# Designing a minibinder for ribosome-recycling factor

Target, ribosome-recycling factor from Bacillota: MDELKNEAKIAMSKTIESFRGSLATLRTGRANPSILNNILVNYYDTLTPLNQIAAISVPEPRQLLVKPFDKNDMRAILTAINAANLGFNPINEDNAIRLNFPPLTEERRREIVKQARKHTEEAKVAIRNIRRDFIDLARADEDISEDLVKRVEKEIQEVTDEMNKNIDDIMAQKETEIMTV

Starting binder, 92 residues: RRRRRRRRRRMLRLLRAIRAINREEARAKAIYRELDGRKQEVQDSEDGDSDEGSAILRAIIMAMAFVFNRLQALKRLEAELYAELRRARAER

In silico complex, binder last:
């Protein structure tokens, strides 16, 4: 029974981390290397995260600099960045790629917040499904008293409430970041 | 009654499979962190820019890519197991 509570918490924590990752790729008013987190590069016929084969830095508030560890990887990296269709034109320099970000309009910021809210709702649905899954597993165990099952259900609900609060806090912080000029 | 017992057994088998996947994920993540540390050591060394250093770095990055893709496959399998768990629950 303690195992089920801990496993529910693990599954819910994975949902939170996936949610954080989804929000991290959303554009804000300032450049952040996390915007490139989902870019996979064909590196020797294996899909490889960009951040493992290049250093990504923020030399200016609306600029990212992508410097490959091996300059021979430049073409593959540029291909992956262009395929990601991030809405800006990479500038190919001899040993680096610059990504310049135009300022976001108010209209565009509101669209990004709407996308973030969609991710928020999806995360909450996932948390609710995990809660239900583990409560049902606790009830399926014949060897557990009714009193112990009710205790486990209460503990899972407490974890669920904490996770939903975390989701709301993460969304509120991200919305502030998106809307800040 | 017989359907309820069969459904319970299926759900518990799925839970065991999920537990095994979680253990494999933990092992893979530990390997990834170790490789990342070794990558950092090569990058920080005086010989990191040499032909030998570049070859070692490439080998580490290729190993990390293998582990990364294994982790993605494990995550997809875990999601499928939870989807199957929900279907088993809904069948009542």
């Amino acid at each position: 029974m303690d195992e089920l509570k801990n496993e529910a918490k693990i599954a819910m924590s994975k949902t939170i981390e996936s949610f954080r990752g989804s929000l991290a790729t959303l554009r804000t008013g300032r450049a952040n290397p996390s915007i490139l987190n989902n870019i996979l590069v064909n590196y020797y016929d294996t899909l490889t995260p960009l951040n493992q084969i290049a250093a990504i830095s923020v030399p200016e508030p609306r600029q990212l600099l992508v410097k490959p560890f091996d300059k021979n990887d430049m073409r593959a990296i540029l291909t992956a960045i262009n395929a990601a269709n991030l809405g800006f034109n990479p500038i190919n320099e001899d040993n680096a790629i610059r990504l310049n970000f135009p300022p976001l309009t108010e209209e565009r910021r509101r669209e990004i917040v709407k996308q973030a809210r969609k991710h928020t709702e999806e995360a909450k649905v996932a948390i609710r499904n995990i809660r239900r899954d583990f409560i049902d597993l606790a009830r399926a165990d014949e060897d557990i008293s009714e009193d112990l099952v009710k205790r486990v259900e209460k503990e899972i609900q407490e974890v669920t409430d904490e996770m939903n609060k975390n989701i709301d806090d993460i969304m509120a912080q991200k919305e502030t970041e998106i809307m800040t000029v | 009654r017989r359907r309820r017992r069969r459904r319970r057994r299926r759900m518990l088998r799925l839970l065991r499979a999920i537990r095994a996947i979680n253990r494999e994920e933990a092992r893979a993540k530990a390997i990834y962190r170790e490789l990342d540390g070794r990558k950092q050591e090569v990058q920080d060394s005086e010989d990191g820019d040499s032909d030998e250093g570049s070859a070692i770095l490439r080998a580490i990055i290729m190993a990390m890519a293998f582990v990364f893709n294994r982790l993605q496959a494990l995550k997809r399998l875990e999601a499928e197991l939870y989807a199957e768990l929900r279907r088993a629950r809904a069948e009542r």

The site spans target helices bearing E7, K14, Q52, D133, F134 and L137, strands bearing L40, Y43 and T46 to P49, and loops bearing Y44, F69, D70 and A140 to E142. The binder meets it with two helices. All structures and outcomes here are computed predictions, and none comes from an assay.

Substitutions are always in the binder. Each design is built from and compared with the current lead, initially the starting binder.

## 1. Positions 19, 39 and 61

Q: Does binding survive R to Y at position 19, K to R at 39 and I to V at 61 intact?

A: No, it is predicted to weaken greatly. Y19 trades salt bridges with target E3 and E7 for contacts with A11, D133 and F134. R39 loses lysine's hydrogen bonds to target Q52, and the smaller V61 keeps target Y43 but misses I53. Any of these could contribute.

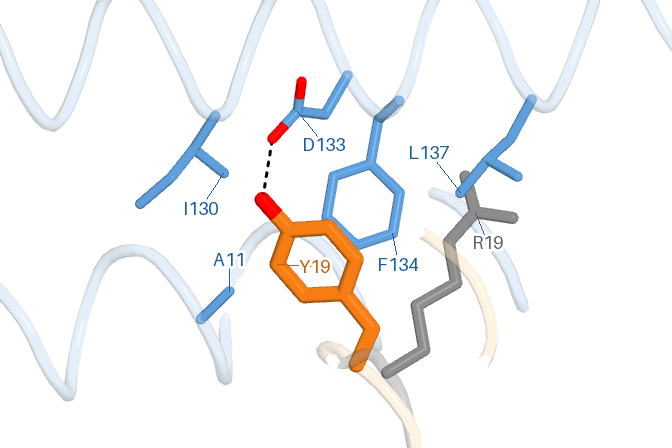
R to Y at position 19 near target A11, D133 and F134, with the old binder overlaid on the new pose (old side chain gray, new orange, target residues blue). Throughout, dashed lines are the polar contacts of just the one model drawn; only those that persist from model to model count as bonds in the text.

## 2. Position 39

Q: With only K to R at position 39, does the binder hold the target as well as before?

A: No, its predicted hold is weaker. Lysine hydrogen-bonds to target Q52, including its backbone, while arginine rests against target F69 instead. The charge is unchanged, so the broader tip may fit less well in this design.

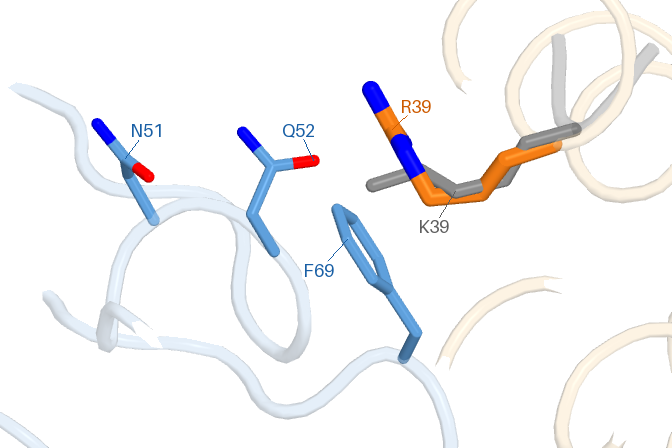
K to R at position 39 beside target N51, Q52 and F69.

## 3. Positions 22, 43 and 86

Q: Were the binder to carry N to G at position 22, Q to M at 43 and R to K at 86, how would it fare?

A: Far worse than the current lead, by prediction. M43 gains packing against target F69, but G22 gives up a hydrogen bond to target K14, and K86 loses touch with target N129. Glycine may also loosen the first helix.

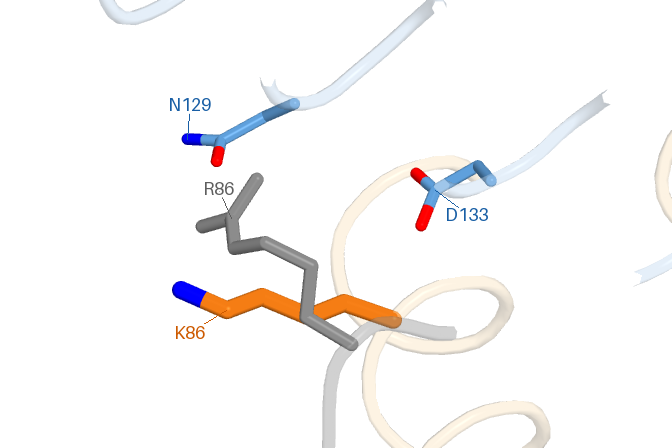
R to K at position 86 beside target N129 and D133.

## 4. Positions 39, 61 and 68

Q: True or false: K to R at position 39, I to V at 61 and F to S at 68 would favor binding.

A: False; predicted binding falls sharply, and no reliable pose emerges. In the current lead, binder I61 lies against target Y43 and I53, and F68 against L40 and P49. Shrinking both plausibly strips away hydrophobic contact.

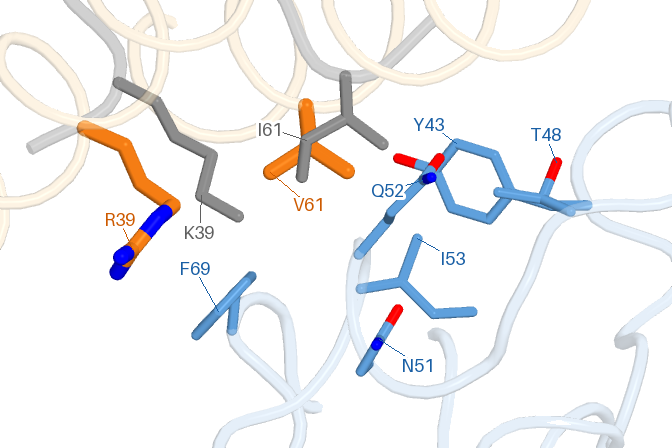
I to V at position 61 and K to R at 39, with target Y43, Q52, I53 and F69.

## 5. Positions 19, 57 and 58

Q: Does binding survive R to N at position 19, L to A at 57 and R to I at 58?

A: No, it is computed to be much weaker, with an uncertain pose. Binder L57 only grazes target F69, but R19 pairs with target E3 and E7, and R58 with D70 while hydrogen-bonding to Y44. Neutral replacements cannot form those salt bridges, a possible cause.

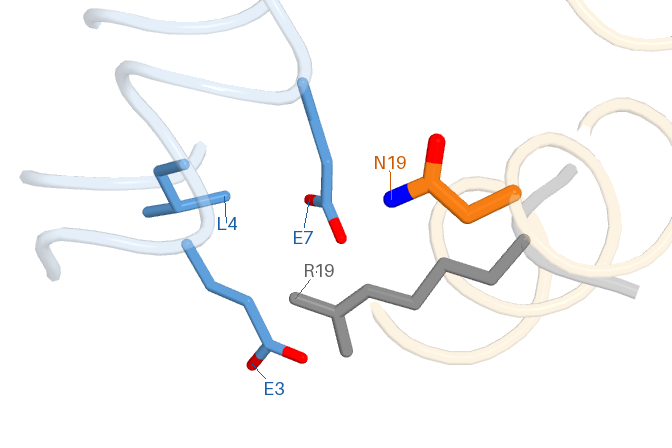
R to N at position 19, overlaid on the earlier pose, with target E3, L4 and E7.

## 6. Positions 25, 39 and 61

Q: Does a design with E to Q at position 25, K to E at 39 and I to M at 61 still hold on as well?

A: No, its modelled grip is far poorer, and its placement is unclear. Q25 lacks the charge that pairs with target K14, E39 cannot donate a hydrogen bond to target Q52's backbone, and M61 reshapes a hydrophobic contact. Their effects cannot be separated.

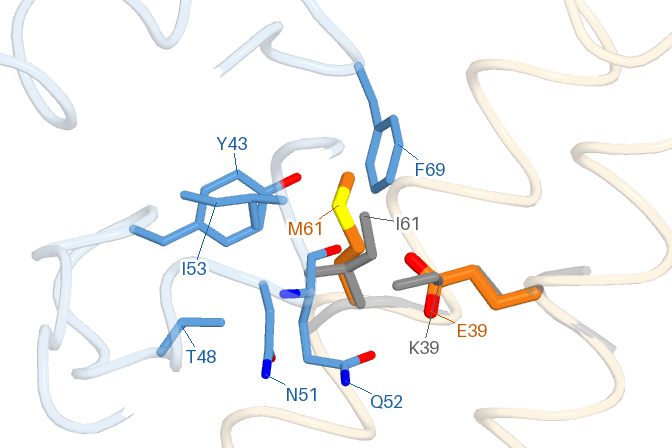
I to M at position 61 and K to E at 39, overlaid on the earlier pose, with target Y43, Q52 and I53.

## 7. Position 39

Q: How would the binder fare with K to G at position 39?

A: It is expected to fare far worse. The hydrogen bonds to target Q52 vanish, and glycine makes no lasting contact in their place. This lone substitution suggests that the side chain matters, although glycine's flexibility may also unsettle the helix.

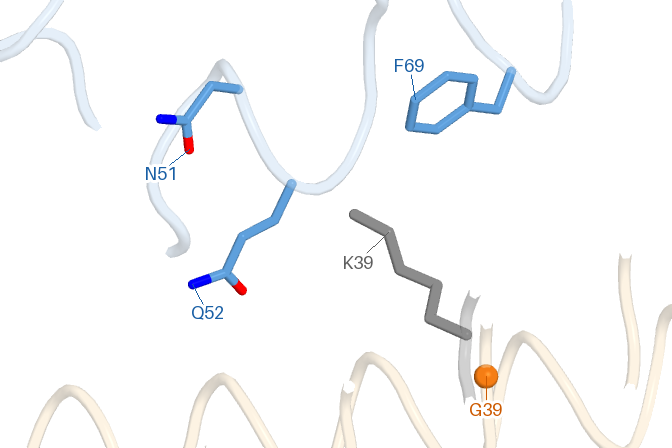
K to G at position 39 beside target N51, Q52 and F69.

## 8. Positions 54, 66 and 86

Q: True or false: S to K at position 54, F to K at 66 and R to H at 86 would favor binding.

A: True, as predicted here, and this design becomes the current lead. H86 keeps arginine's packing against target N129 and adds a hydrogen bond to D133, which its compact polar ring may be well placed to reach. K54 just brushes target D70, and K66 gives up phenylalanine's marginal contact with target T46. Binder R8 also shifts its salt bridge from target E142 to D141. No single substitution can take the credit.

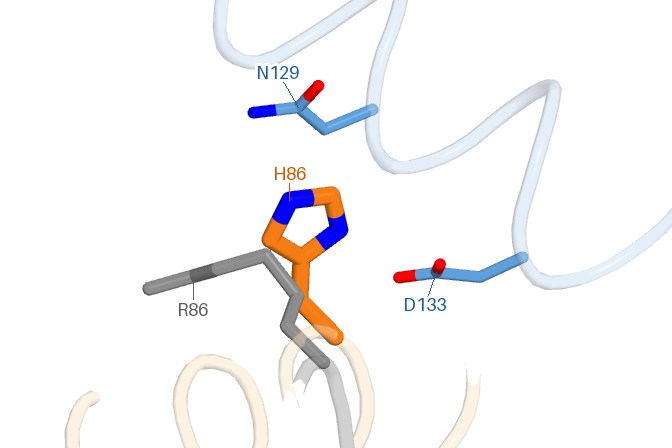
R to H at position 86 beside target N129 and D133.

## 9. Positions 12, 61 and 82

Q: Does binding come through L to M at position 12, I to T at 61 and Y to K at 82 intact?

A: No, it drops steeply in the prediction, leaving no trustworthy pose. The original side chains pack against target L137, Y43 and I53, and A11, respectively. Polar threonine and charged lysine probably suit such surfaces poorly.

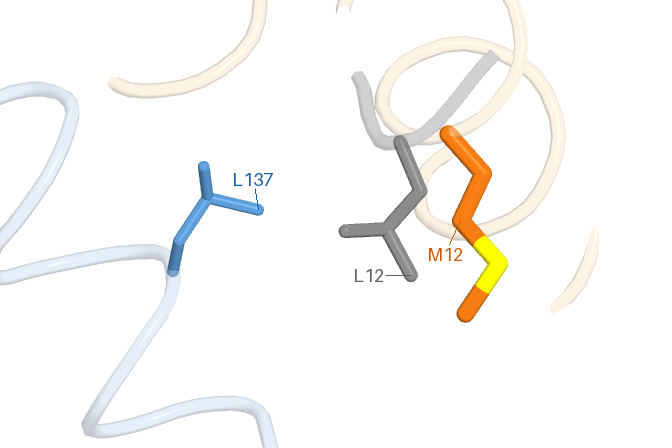
L to M at position 12, overlaid on the earlier pose, with target L137.

## 10. Positions 22, 68 and 69

Q: With N to S at position 22, F to Y at 68 and N to F at 69, is the target held as firmly?

A: No, less firmly in the model. S22 loses the hydrogen bond to target K14, and Y68 keeps target P49 but loses L40. The binder's new F69 packs against target L40 and L47 but cannot make asparagine's hydrogen bond to the L47 backbone. The added packing apparently fails to offset the losses.

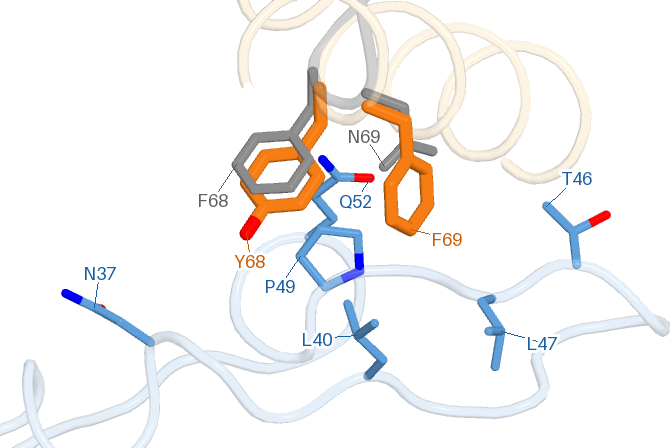
F to Y at position 68 and N to F at 69, with target L40, L47 and P49.

## 11. Positions 39, 78 and 85

Q: Were the binder to carry K to E at position 39, E to D at 78 and L to A at 85, how would it compare?

A: It is predicted to do far worse, with no dependable pose. E39 reverses the charge beside target Q52, D78 shortens a partner of target K14, and A85 trims a side chain that only skims target D133. The reversal is a plausible suspect but is not tested alone.

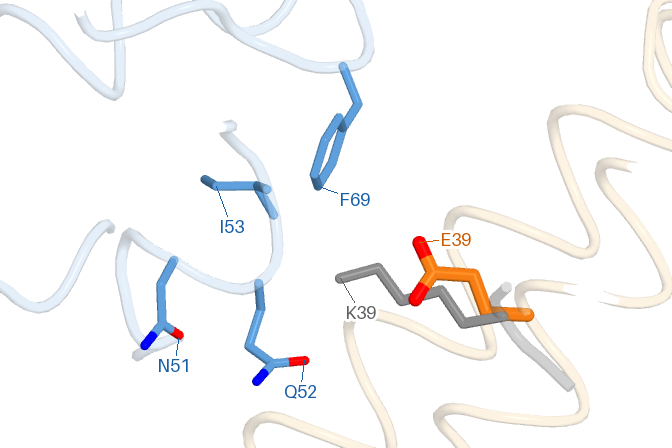
K to E at position 39, overlaid on the earlier pose, with target Q52 and F69.

## 12. Positions 43, 61 and 65

Q: True or false: Q to R at position 43, I to L at 61 and A to T at 65 would favor binding.

A: False; computed binding is much poorer, and the pose is doubtful. Binder Q43 hardly meets target F69, but I61 fits against target Y43 and I53, and A65 against T46 and T48. Different branching or extra bulk may crowd this patch.

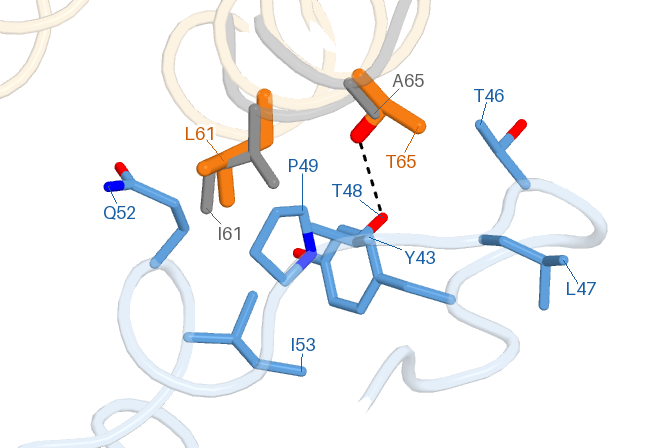
I to L at position 61 and A to T at 65, with target Y43, T46, T48 and I53.

## 13. Position 39

Q: In the current lead, does binding survive K to R at position 39?

A: Yes, it is predicted to stay about the same, and the lead keeps its lysine. Arginine retains packing against target F69 but loses the hydrogen bond to Q52's backbone, while binder Y32 gains contact with Q52. The contacts do not clearly explain why this substitution costs less than in design 2.

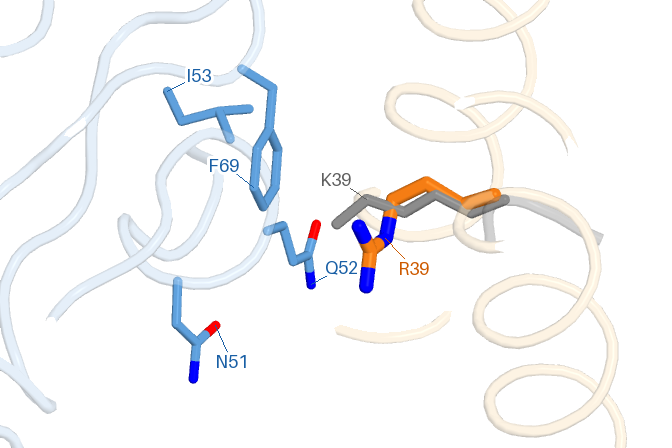
K to R at position 39 beside target Q52, I53 and F69.

## 14. Positions 58, 68 and 82

Q: Does a design with R to A at position 58, F to Y at 68 and Y to E at 82 hold on as well as before?

A: No, it is expected to hold far less well, and cannot be placed reliably. A58 removes the long side chain lying along target Y43 and Y44. Y68 brings a hydroxyl to a hydrophobic patch, and E82 puts charge where a ring meets target A11. Each may contribute.

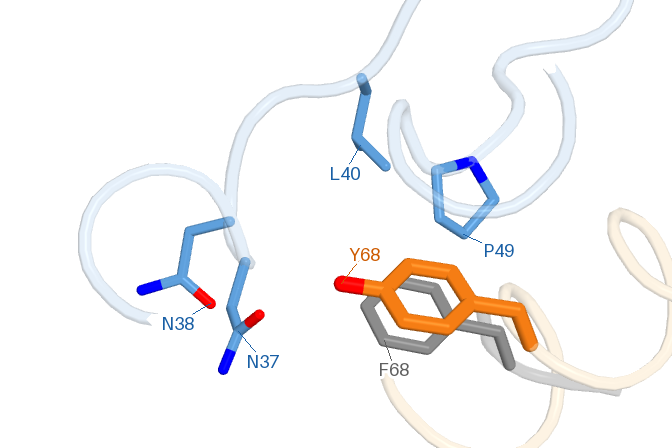
F to Y at position 68 near target L40 and P49.

## 15. Positions 5, 15 and 65

Q: How would the binder fare with R to E at position 5, L to R at 15 and A to L at 65?

A: Far worse in the prediction, and in a different pose. E5 loses the salt bridge to target E142, and R15 loses leucine's packing against target F134 and L137. L65 now meets target F134 instead of T46 and T48, perhaps because it is too bulky for alanine's place.

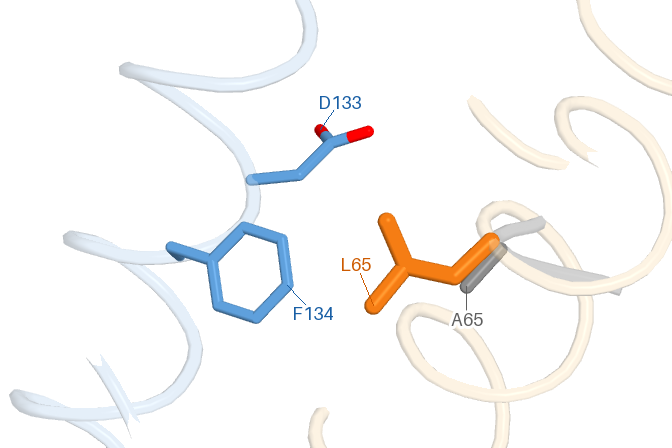
A to L at position 65 near target D133 and F134, with the old binder overlaid on the new pose.

## 16. Position 78

Q: True or false: E to T at position 78 would favor binding.

A: True, by prediction, and this design becomes the current lead. Threonine gives up the salt bridge to target K14 and scarcely reaches it. Binder Y82 now packs against K14 and L85 against target F134, while L15 exchanges target L137 for E7. The smaller side chain may let its neighbors settle closer, and binder E25 still pairs with K14.

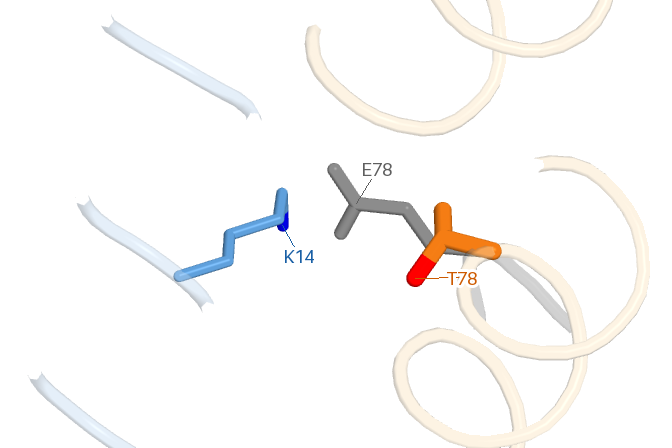
E to T at position 78 beside target K14.

## 17. Positions 12, 25 and 68

Q: Does binding survive L to F at position 12, E to D at 25 and F to T at 68 intact?

A: No, it weakens in the model. F12 keeps target L137 and adds D141, and D25 retains the salt bridge to target K14. T68 exchanges packing against target L40 and P49 for a hydrogen bond to Q52. Losing that ring is a likely cost, though it is not isolated.

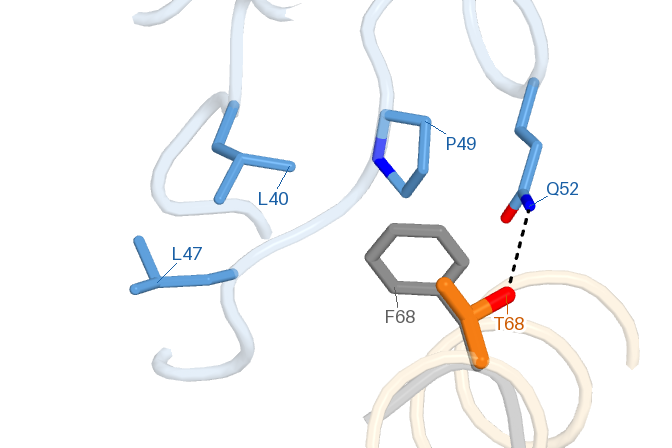
F to T at position 68 with target L40, P49 and Q52.

## The overall lead

Design 16 has the best predicted binding and a confidently modelled interface. It carries S to K at position 54, F to K at 66, E to T at 78 and R to H at 86.

Final sequence: RRRRRRRRRRMLRLLRAIRAINREEARAKAIYRELDGRKQEVQDSEDGDSDEGKAILRAIIMAMAKVFNRLQALKRLTAELYAELHRARAER

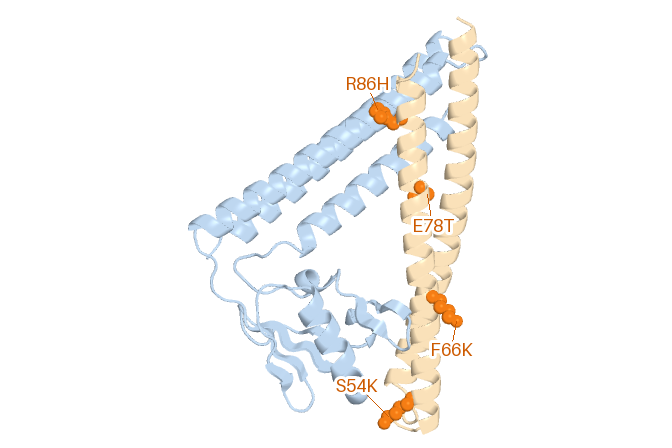
The whole final complex, with the target pale blue, the binder pale orange and side chains that differ from the start as orange spheres.

## What this target wants

The predictions favor a hydrophobic face against the target's strands and their neighbors: binder I61 and M62 on Y43, small A65 on T46 and T48, and F68 on L40 and P49. Binder M11, L12, L15 and L85 cover target F134 and L137.

Around these, they favor positive binder side chains at 5, 8, 19, 58 and 89, facing target acids. Target K14 is met by polar N22, acidic E25 and aromatic Y82, while binder N69 bonds to the target L47 backbone and H86 to D133.

The clearest evidence comes from single substitutions. Position 39 favors a long, positive side chain near target Q52, with lysine the safer choice and glycine one to avoid. Position 78 favors threonine over glutamate despite the lost salt bridge.

The predictions also discourage reshaping I61, enlarging A65, making position 68 polar or removing the arginines at 19 and 58, though these warnings all rest on combined substitutions.